Target, the putative Se/S carrier protein-like domain-containing protein from Bacillota: MRPKKLQCVVTFQTTTEAMTFEKVAKAAGLSGRIIPLPRAIAAGCGLAWKEDPKYRVLLERLINEHNLVYNKIYELVI

Starting antibody Fv, with heavy (HC) and light (LC) chains each numbered sequentially: VH: QITLKESGPTLVKPTQTLTLTCTVSGFSLLDDNVHWIRQPPGKALEWLGVIFIDNIKKYNAAFMSRLTITKDNSKNQVVLTMNNMDPVDTATYYCARTGDANPAFAYWGQGTLVTVSS VL: DIQMTQSPSSLSASVGDRVTITCKASQDIYEFLAWYQQKPGKAPKLLIYDADTRATGVPDRFSGSGYGTDFTFTISSLQPEDIATYFCQQTLEAPLTFGQGTKLEIK

Predicted complex (target, then binder):
């Protein structure tokens, strides 16, 4: 049970995009996790990836290195 | 228990090709990336490259022309191949994996010393 | 490529002393820096990651700090078993690069 705080939220159009993203991110040592898509956001997939904003630089590098497919990255208080 | 172990020849002649195998246990090569790192005697560690879970490879540009990393997920093996060995390539070779939820190398093999000599 | 420069290259100290080692990155690496201990003939052991977070099982006397380009590793009270070479590594981007190491000896 934690207070809400600013998070990076990666959204997807498909479940396959989300699951691929999760596997690659975990293997790279990132600490994020899959969450239900926040209600304030519309996207094709009901799953999103939540990451601590301090890791945003690593997350963006990982996306580019692996050509990871995603919809959009938000910074939200959740 | 997560382990990594390097195996292969310990003596190689100049110009020959080095082939080292990293055998992993306690995790799947489908779930975690494996890196190769070497350390010449008395010198700094040098990152050689990585093979990712999705089979993308990334190599240090200094070695890229003669370095190949491959893997066999079903055998839990990652293979380093380095062509045209030279005495300056004498080093202890390690395979390593990042920790859970951190980008640093929490798991290392014991290392294998490879001597390149006539 | 990001160059990592450590100082000092070697250090001699007495049991109980506070030991400080510094590491400088050639460009901003934010907090993405790790510290390792390596004893002769052994693989490196991770002590600190993300500049200041102790790895599991690492004693409290080991600590790290810093952000950006300048980083510090501290042993608050040196113990005999701390004889080793210590080195930093940037974890931000490939090629992953290491400091040249600081050899720590007991007087």
């Amino acid at each position: 049970m934690r207070p809400k705080k600013l998070q990076c939220v990666v959204t997807f159009q498909t479940t396959t995009e989300a699951m691929t993203f999760e596997k690659v991110a975990k293997a790279a040592g990132l600490s994020g996790r899959i969450i239900p898509l926040p209600r304030a956001i519309a996207a094709g997939c009901g799953l999103a990836w939540k990451e601590d904003p301090k890791y945003r630089v690593l997350l963006e590098r990982l996306i580019n290195e692996h050509n990871l497919v995603y919809n959009k990255i938000y910074e939200l208080v959740i | 228990q997560i382990t990594l172990k390097e195996s292969g020849p310990t003596l190689v002649k100049p110009t020959q090709t080095l082939t080292l195998t990293c055998t992993v246990s306690g995790f799947s090569l489908l779930d975690d990336n494996v890196h190769w790192i070497r350390q010449p005697p008395g010198k700094a560690l040098e990152w050689l490259g990585v093979i990712f879970i999705d089979n993308i490879k990334k190599y240090n540009a200094a070695f890229m022309s003669r370095l190949t990393i491959t893997k066999d997920n079903s055998k839990n093996q990652v293979v380093l191949t380095m062509n045209n060995m030279d005495p300056v390539d004498t080093a202890t070779y390690y395979c390593a994996r990042t920790g859970d939820a951190n980008p640093a190398f929490a798991y290392w093999g014991q290392g294998t010393l490879v001597t390149v000599s006539s | 490529d990001i160059q990592m420069t450590q100082s000092p290259s070697s250090l001699s100290a007495s049991v109980g002393d506070r030991v400080t080692i510094t590491c400088k990155a050639s460009q901003d690496i934010y907090e993405f820096l790790a510290w390792y201990q390596q004893k002769p003939g052994k693989a490196p052991k991770l002590l600190i990651y993300d500049a200041d977070t102790r790895a599991t099982g690492v004693p409290d006397r080991f600590s790290g700090s810093g952000y950006g380009t300048d980083f510090t590793f501290t042993i608050s009270s040196l113990q005999p078993e701390d004889i080793a070479t210590y080195f930093c590594q940037q974890t931000l981007e490939a090629p992953l690069t290491f400091g040249q190491g600081t050899k720590l000896e007991i007087k």

All structures and effects on binding described here are computed predictions, not measurements.

## Design 1: LC L92→G

LC L92→G removes a CDR-L3 side chain that lightly brushes target V57, L58 and R61. The mutation is predicted to diminish binding sharply, so the starting design remains the baseline. The variant cannot be placed reliably on the target. Glycine may loosen the loop, in addition to giving up some nonpolar contact.

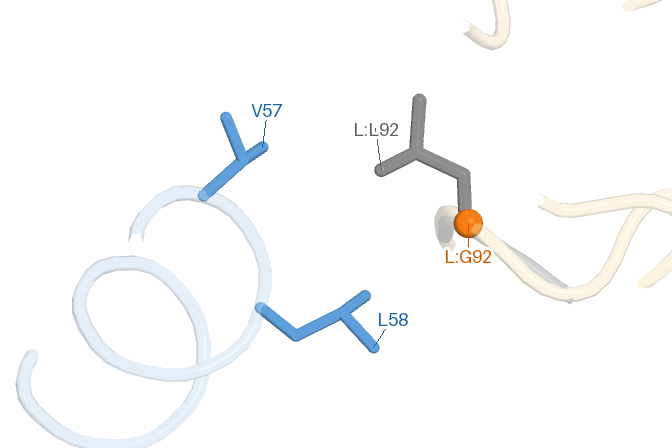
LC L92→G overlaid on the baseline pose near target V57 and L58, with the old side chain in gray, the new residue in orange and the target in blue. The close-ups each come from a single predicted structure, whose polar contacts are dashed; the discussion ignores those that don't recur across predictions.

## Design 2: HC F52→L

In CDR-H2, HC F52→L replaces an aromatic ring that rests against target H66. Predicted binding diminishes greatly, and F52 stays. No dependable binding arrangement emerges. Leucine is also hydrophobic, which suggests that the histidine needs the size or flat face of a ring beside it.

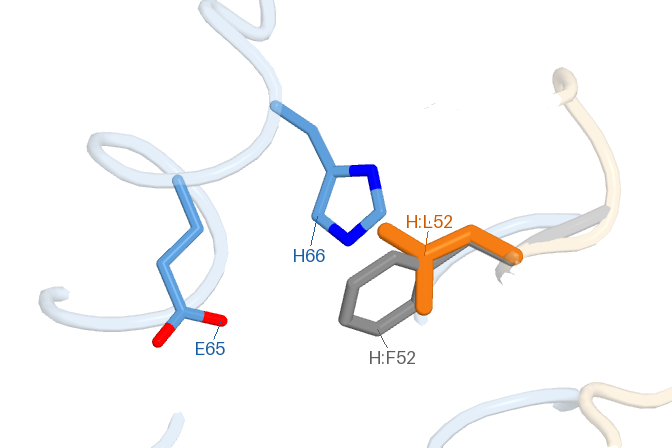
HC F52→L overlaid on the baseline pose, with target E65 and H66.

## Design 3: HC T98→N

HC T98→N alters a CDR-H3 residue in marginal contact with target A27, A28 and G29, where a helix gives way to a loop. This is predicted to boost binding, and the design becomes the baseline. N98 forms a hydrogen bond to the backbone of target A27. Helix ends often expose carbonyl groups, and asparagine's amide probably reaches them better than the shorter threonine.

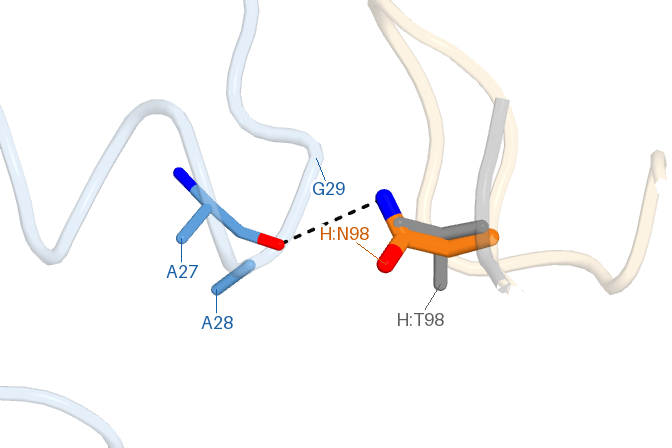
HC T98→N beside target A27, A28 and G29.

## Design 4: HC A101→K

HC A101→K puts a long, positive side chain in CDR-H3, where alanine sits against target S31. Predicted binding is essentially unchanged, and the baseline keeps alanine. Lysine makes the same contact with S31, perhaps while its flexible end extends into solvent.

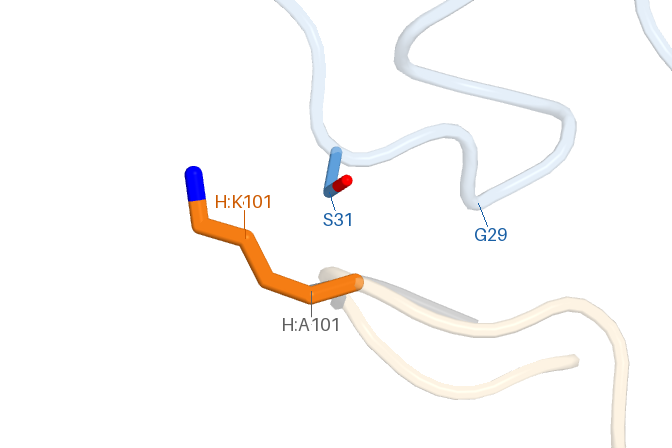
HC A101→K with target G29 and S31.

## Design 5: HC N102→I

HC N102→I changes a CDR-H3 residue whose backbone is hydrogen-bonded to that of target G29. The mutation boosts predicted binding and is carried forward.

The bond to G29 persists while nearby contacts shift. HC P103 now lies against target G29, HC N98 moves its hydrogen bond from the backbone of target A27 to that of A28, and HC N33 loses its bond to A27. Isoleucine adds no contact of its own, so its nonpolar, β-branched side chain may help by shaping the loop.

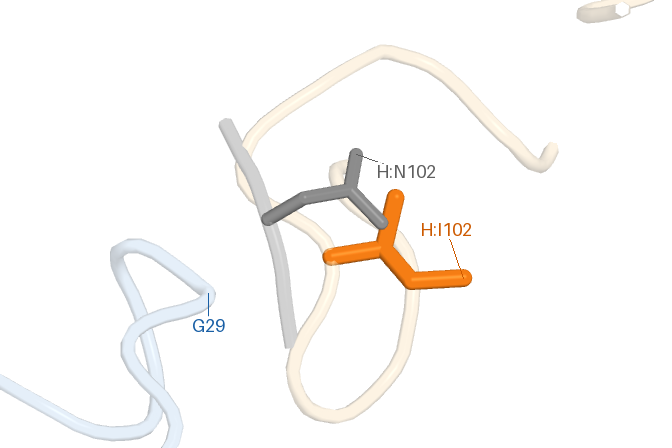
HC N102→I next to target G29.

## Design 6: HC F52→T

HC F52→T exchanges the ring against target H66 for a small, polar side chain. It is predicted to diminish binding severely and is not kept. The modelled complex is too uncertain to assign contacts, but threonine likely covers too little of the histidine.

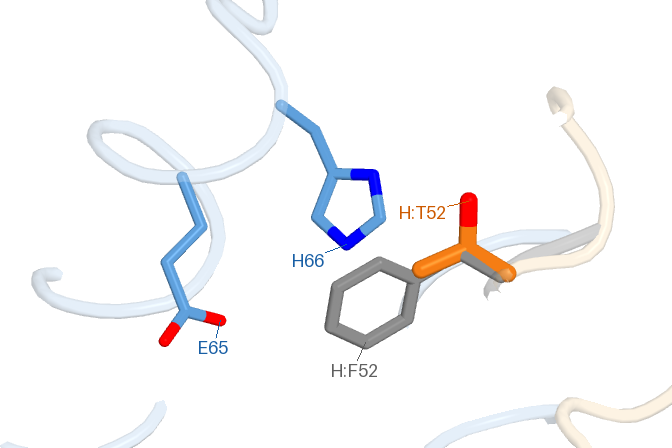
HC F52→T superimposed on the baseline pose near target E65 and H66.

## Design 7: HC N33→F/HC I53→M/LC D50→Y

These mutations span three loops. HC N33 in CDR-H1 contacts target A27, and HC I53 in CDR-H2 lies across target K23, V24 and A27. LC D50 in CDR-L2 forms a salt bridge with target K54, and both touches and hydrogen-bonds to target Y55.

Together they are predicted to diminish binding greatly, and the baseline stands. There is no trustworthy pose, and no single mutation can be blamed. Phenylalanine may crowd the helix, while tyrosine cannot supply the charge that pairs with K54.

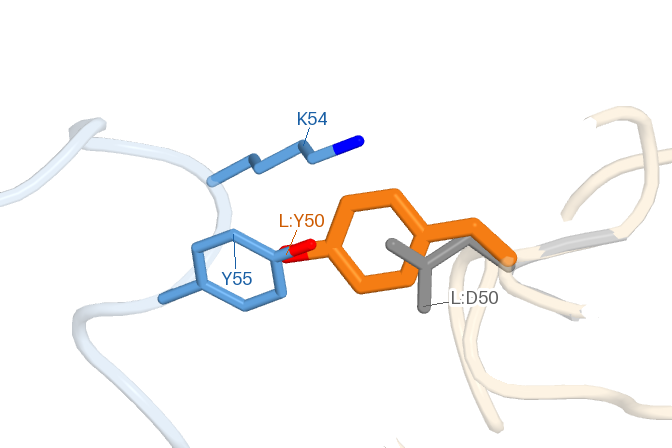
LC D50→Y overlaid on the baseline pose, with target K54 and Y55.

## Design 8: HC F52→N

HC F52→N offers target H66 an amide in place of the phenyl ring it touches. Predicted binding diminishes steeply, so F52 is retained. The variant has no well-defined position on the target. With leucine, threonine and asparagine all faring alike, loss of the ring is the likeliest common cause.

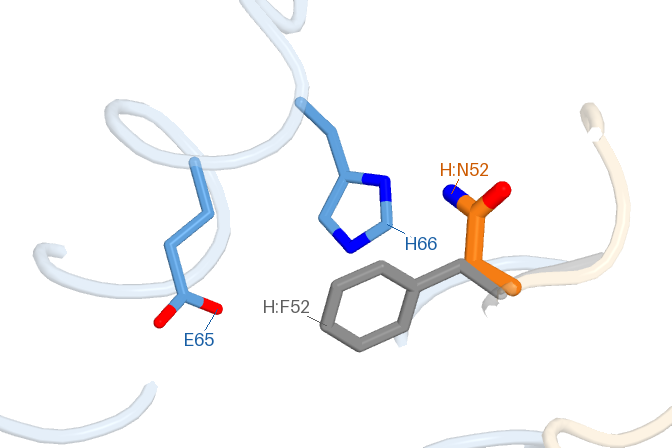
HC F52→N laid over the baseline pose beside target E65 and H66.

## Design 9: HC L30→E/HC D32→Q/LC A94→Y

This design changes the rim of the interface. HC L30 in CDR-H1 and LC A94 in CDR-L3 have no consistent target contact, and HC D32 in CDR-H1 only grazes target A27. The combination is predicted to boost binding, and all three mutations enter the baseline.

HC E30 hydrogen-bonds to target K23 through its own backbone, HC Q32 still grazes A27, and LC Y94 just reaches target R61. A better-seated CDR-H1 could explain the gain, but the individual contributions are not separated.

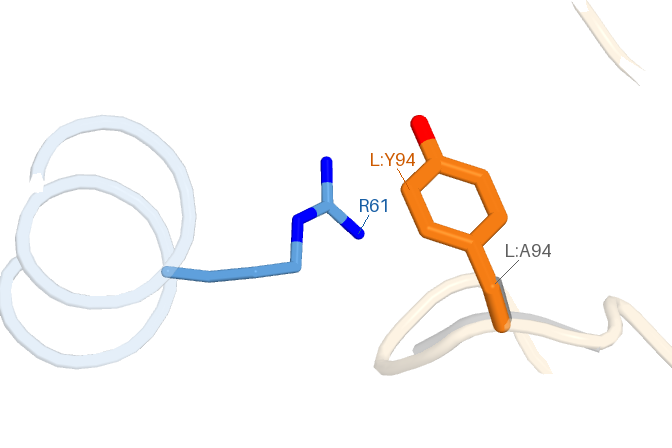
LC A94→Y near target R61.

## Design 10: HC N33→S

HC N33→S shortens the CDR-H1 side chain that rests on target A27. This is predicted to diminish binding strongly, and N33 stays. Serine keeps only a faint contact with A27, and across the interface LC F32 and LC L92 lose their packing against target V57. Asparagine may therefore fill a space that helps set the angle of the whole Fv.

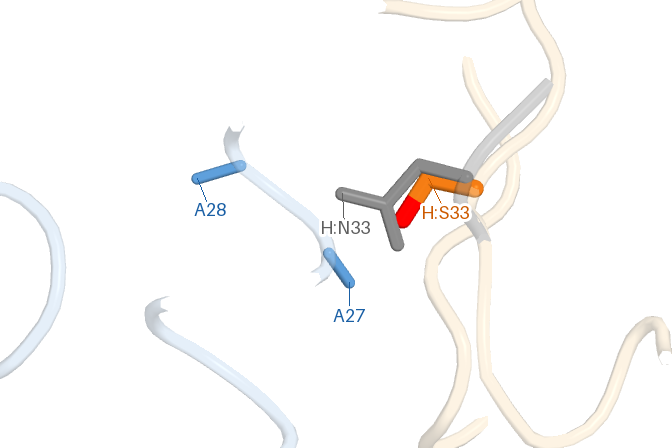
HC N33→S with target A27 and A28.

## Design 11: HC A101→V

HC A101→V adds two methyl groups to the residue lying against target S31. Predicted binding diminishes, and the mutation is dropped. Valine still touches S31, so the contacts do not explain the loss. Because the longer lysine is tolerated, branching close to the backbone is a more plausible cause than size alone.

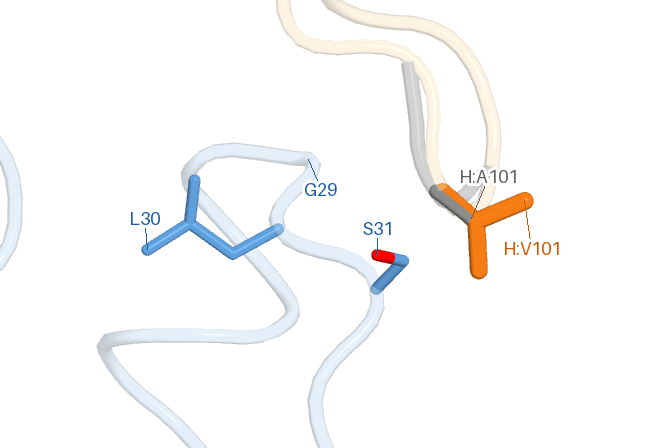
HC A101→V beside target G29, L30 and S31.

## Design 12: HC N98→R/HC A101→S/LC D50→Q

In the baseline, HC N98 sits against target A28 and bonds to its backbone, HC A101 touches target S31, and LC D50 engages target K54 and Y55. Replacing all three is predicted to diminish binding sharply, and none of the changes is kept.

HC R98 and S101 preserve their local contacts. LC Q50 still lies against Y55 but loses the hydrogen bond to it and the salt bridge to K54. Packing is also lost between HC N33 and target A27, HC D54 and target H66, and LC E31 and K54, though LC L92 gains some with target R61. The missing aspartate is a reasonable suspect, but the bulky arginine could also be displacing the Fv.

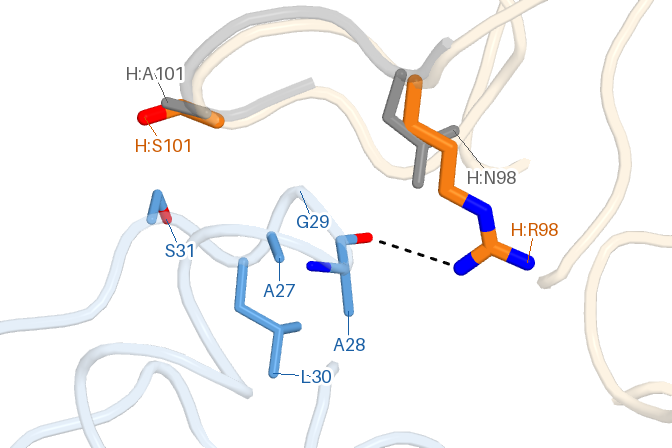
HC N98→R/HC A101→S with target A27, A28, G29, L30 and S31.

## Design 13: LC Y94→E

LC Y94→E places a negative charge where tyrosine skims target R61. Binding is predicted to stay about the same, and the baseline keeps Y94. The glutamate ends up near the like-charged target E65. The lack of a clear penalty suggests an exposed position that depends little on the tyrosine ring.

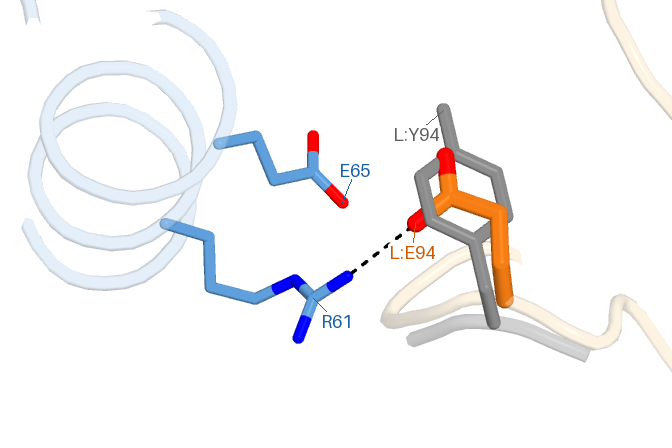
LC Y94→E near target R61 and E65.

## Design 14: HC E30→N

HC E30→N removes the charge from the residue whose backbone bonds to target K23. Predicted binding holds steady, and E30 remains in the baseline. Asparagine makes the same backbone hydrogen bond, so an acidic side chain appears unnecessary here.

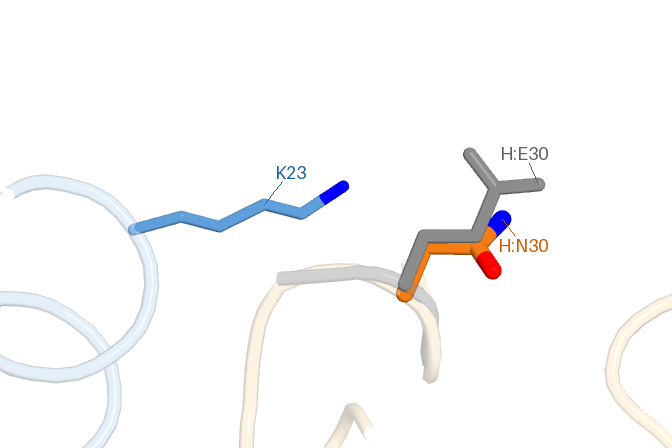
HC E30→N next to target K23.

## Design 15: HC I56→P/LC T91→P/LC Y94→M

All three original residues make only light contact: HC I56 in CDR-H2 with target E65 and H66, LC T91 in CDR-L3 with target L58 and R61, and LC Y94 with R61. The set is predicted to diminish binding greatly and is discarded.

HC P56 has no lasting contact, LC P91 brushes only L58, and LC M94 brushes R61 and E65. LC F32 also loses its packing against target V57. Proline restricts the backbone and removes its amide hydrogen, so loop distortion is plausible, although neither proline is tested alone.

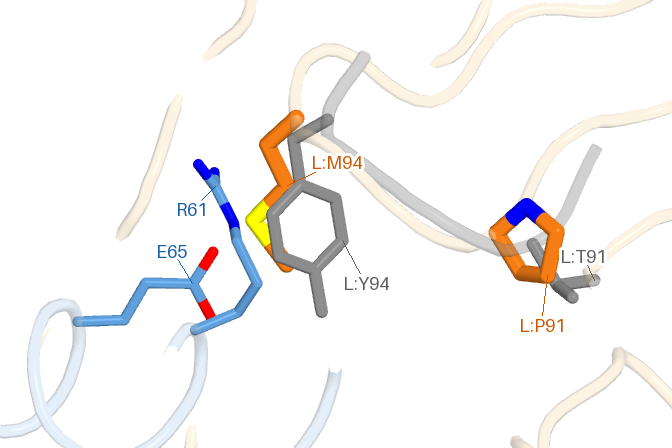
LC T91→P/LC Y94→M with target R61 and E65.

## Design 16: HC I102→V

HC I102→V trims a carbon from the residue that pairs backbones with target G29. There is little change in predicted binding, and I102 is retained. The backbone bond survives, and HC P103 gains contact with target Y55. Valine is also nonpolar and β-branched, which fits the idea that this position supports loop shape.

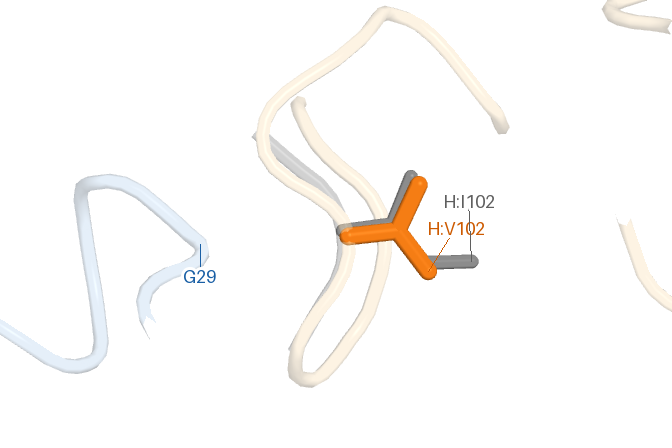
HC I102→V beside target G29.

## Design 17: LC F32→V

LC F32→V shrinks a CDR-L1 side chain that spans target Y55, V57 and L58. It is predicted to diminish binding, so the baseline is unchanged. Valine keeps only the L58 contact. Elsewhere, HC P103 gains contact with Y55 and HC E30 loses its bond to target K23. The smaller side chain probably leaves too much of this hydrophobic patch uncovered.

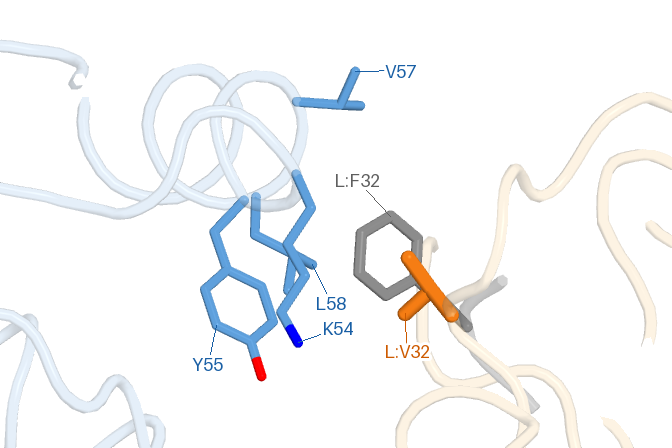
LC F32→V with target K54, Y55, V57 and L58.

## Design 18: HC Q32→R/HC A101→K/LC L92→A

Before mutation, HC Q32 grazes target A27 and HC A101 touches target S31. LC L92 rests on target V57 and bonds through its backbone to target R61. Predicted binding is about level with the baseline, which is kept.

HC R32 lightly contacts target K26 and A27, and HC K101 adds a backbone hydrogen bond to its contact with S31. LC A92 keeps the R61 bond, but both it and LC F32 lose their packing against V57. HC P103 trades target G29 for Y55, and HC E30 loses its bond to target K23. Gains and losses may cancel. Alanine's tolerance at LC 92 hints that glycine's problem is flexibility, though the two backgrounds differ.

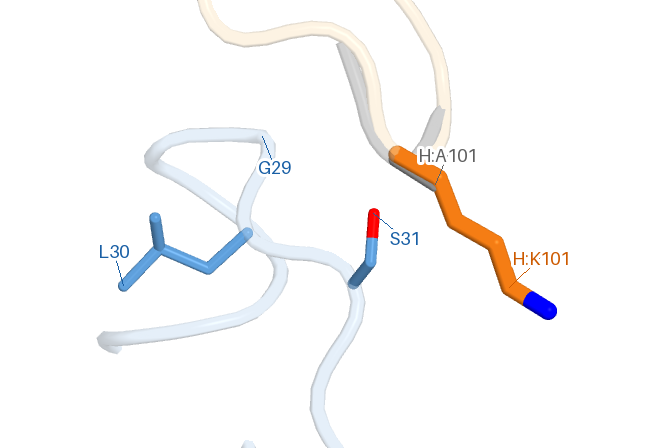
HC A101→K beside target G29, L30 and S31.

## The best design and what the target favors

Design 9 is the best overall. It carries HC L30→E/HC D32→Q/HC T98→N/HC N102→I/LC A94→Y, which together are predicted to boost binding greatly over the start, and its interface is modelled with confidence.

Its sequence: VH: QITLKESGPTLVKPTQTLTLTCTVSGFSLEDQNVHWIRQPPGKALEWLGVIFIDNIKKYNAAFMSRLTITKDNSKNQVVLTMNNMDPVDTATYYCARNGDAIPAFAYWGQGTLVTVSS VL: DIQMTQSPSSLSASVGDRVTITCKASQDIYEFLAWYQQKPGKAPKLLIYDADTRATGVPDRFSGSGYGTDFTFTISSLQPEDIATYFCQQTLEYPLTFGQGTKLEIK

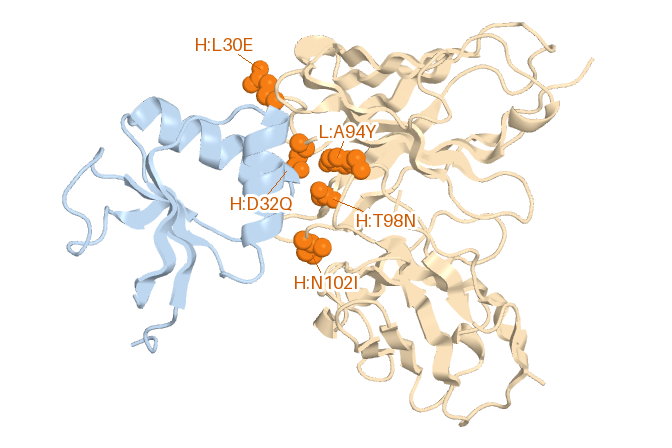
The whole final complex, with the target in pale blue, the binder in pale orange and side chains that differ from the start as orange spheres.

The predictions favor aromatic side chains at two sites: HC F52 against target H66, and LC F32 across target Y55, V57 and L58. Every smaller replacement tried at either site diminishes predicted binding. HC D54 adds a hydrogen bond to H66, while LC Y30 and L92 help cover V57.

At the target's helix end around A27 and A28, the predictions favor asparagine at HC 33 and HC 98, with the nonpolar HC I53 lying along the helix. The adjoining target loop is best met by isoleucine or valine at HC 102, whose backbone pairs with G29, and by a residue without β-branching, such as alanine or lysine, at HC 101.

The acidic HC D31 and LC D50 pair with target K23 and K54, respectively, and look worth keeping, although D31 is never varied and D50 changes only in combinations. HC 30 and LC 94 leave room for variation, accepting both neutral and acidic side chains. The predictions argue against serine at HC 33, valine at HC 101 and glycine at LC 92, and less certainly against prolines at HC 56 and LC 91, where even lightly contacting residues may hold a loop in shape.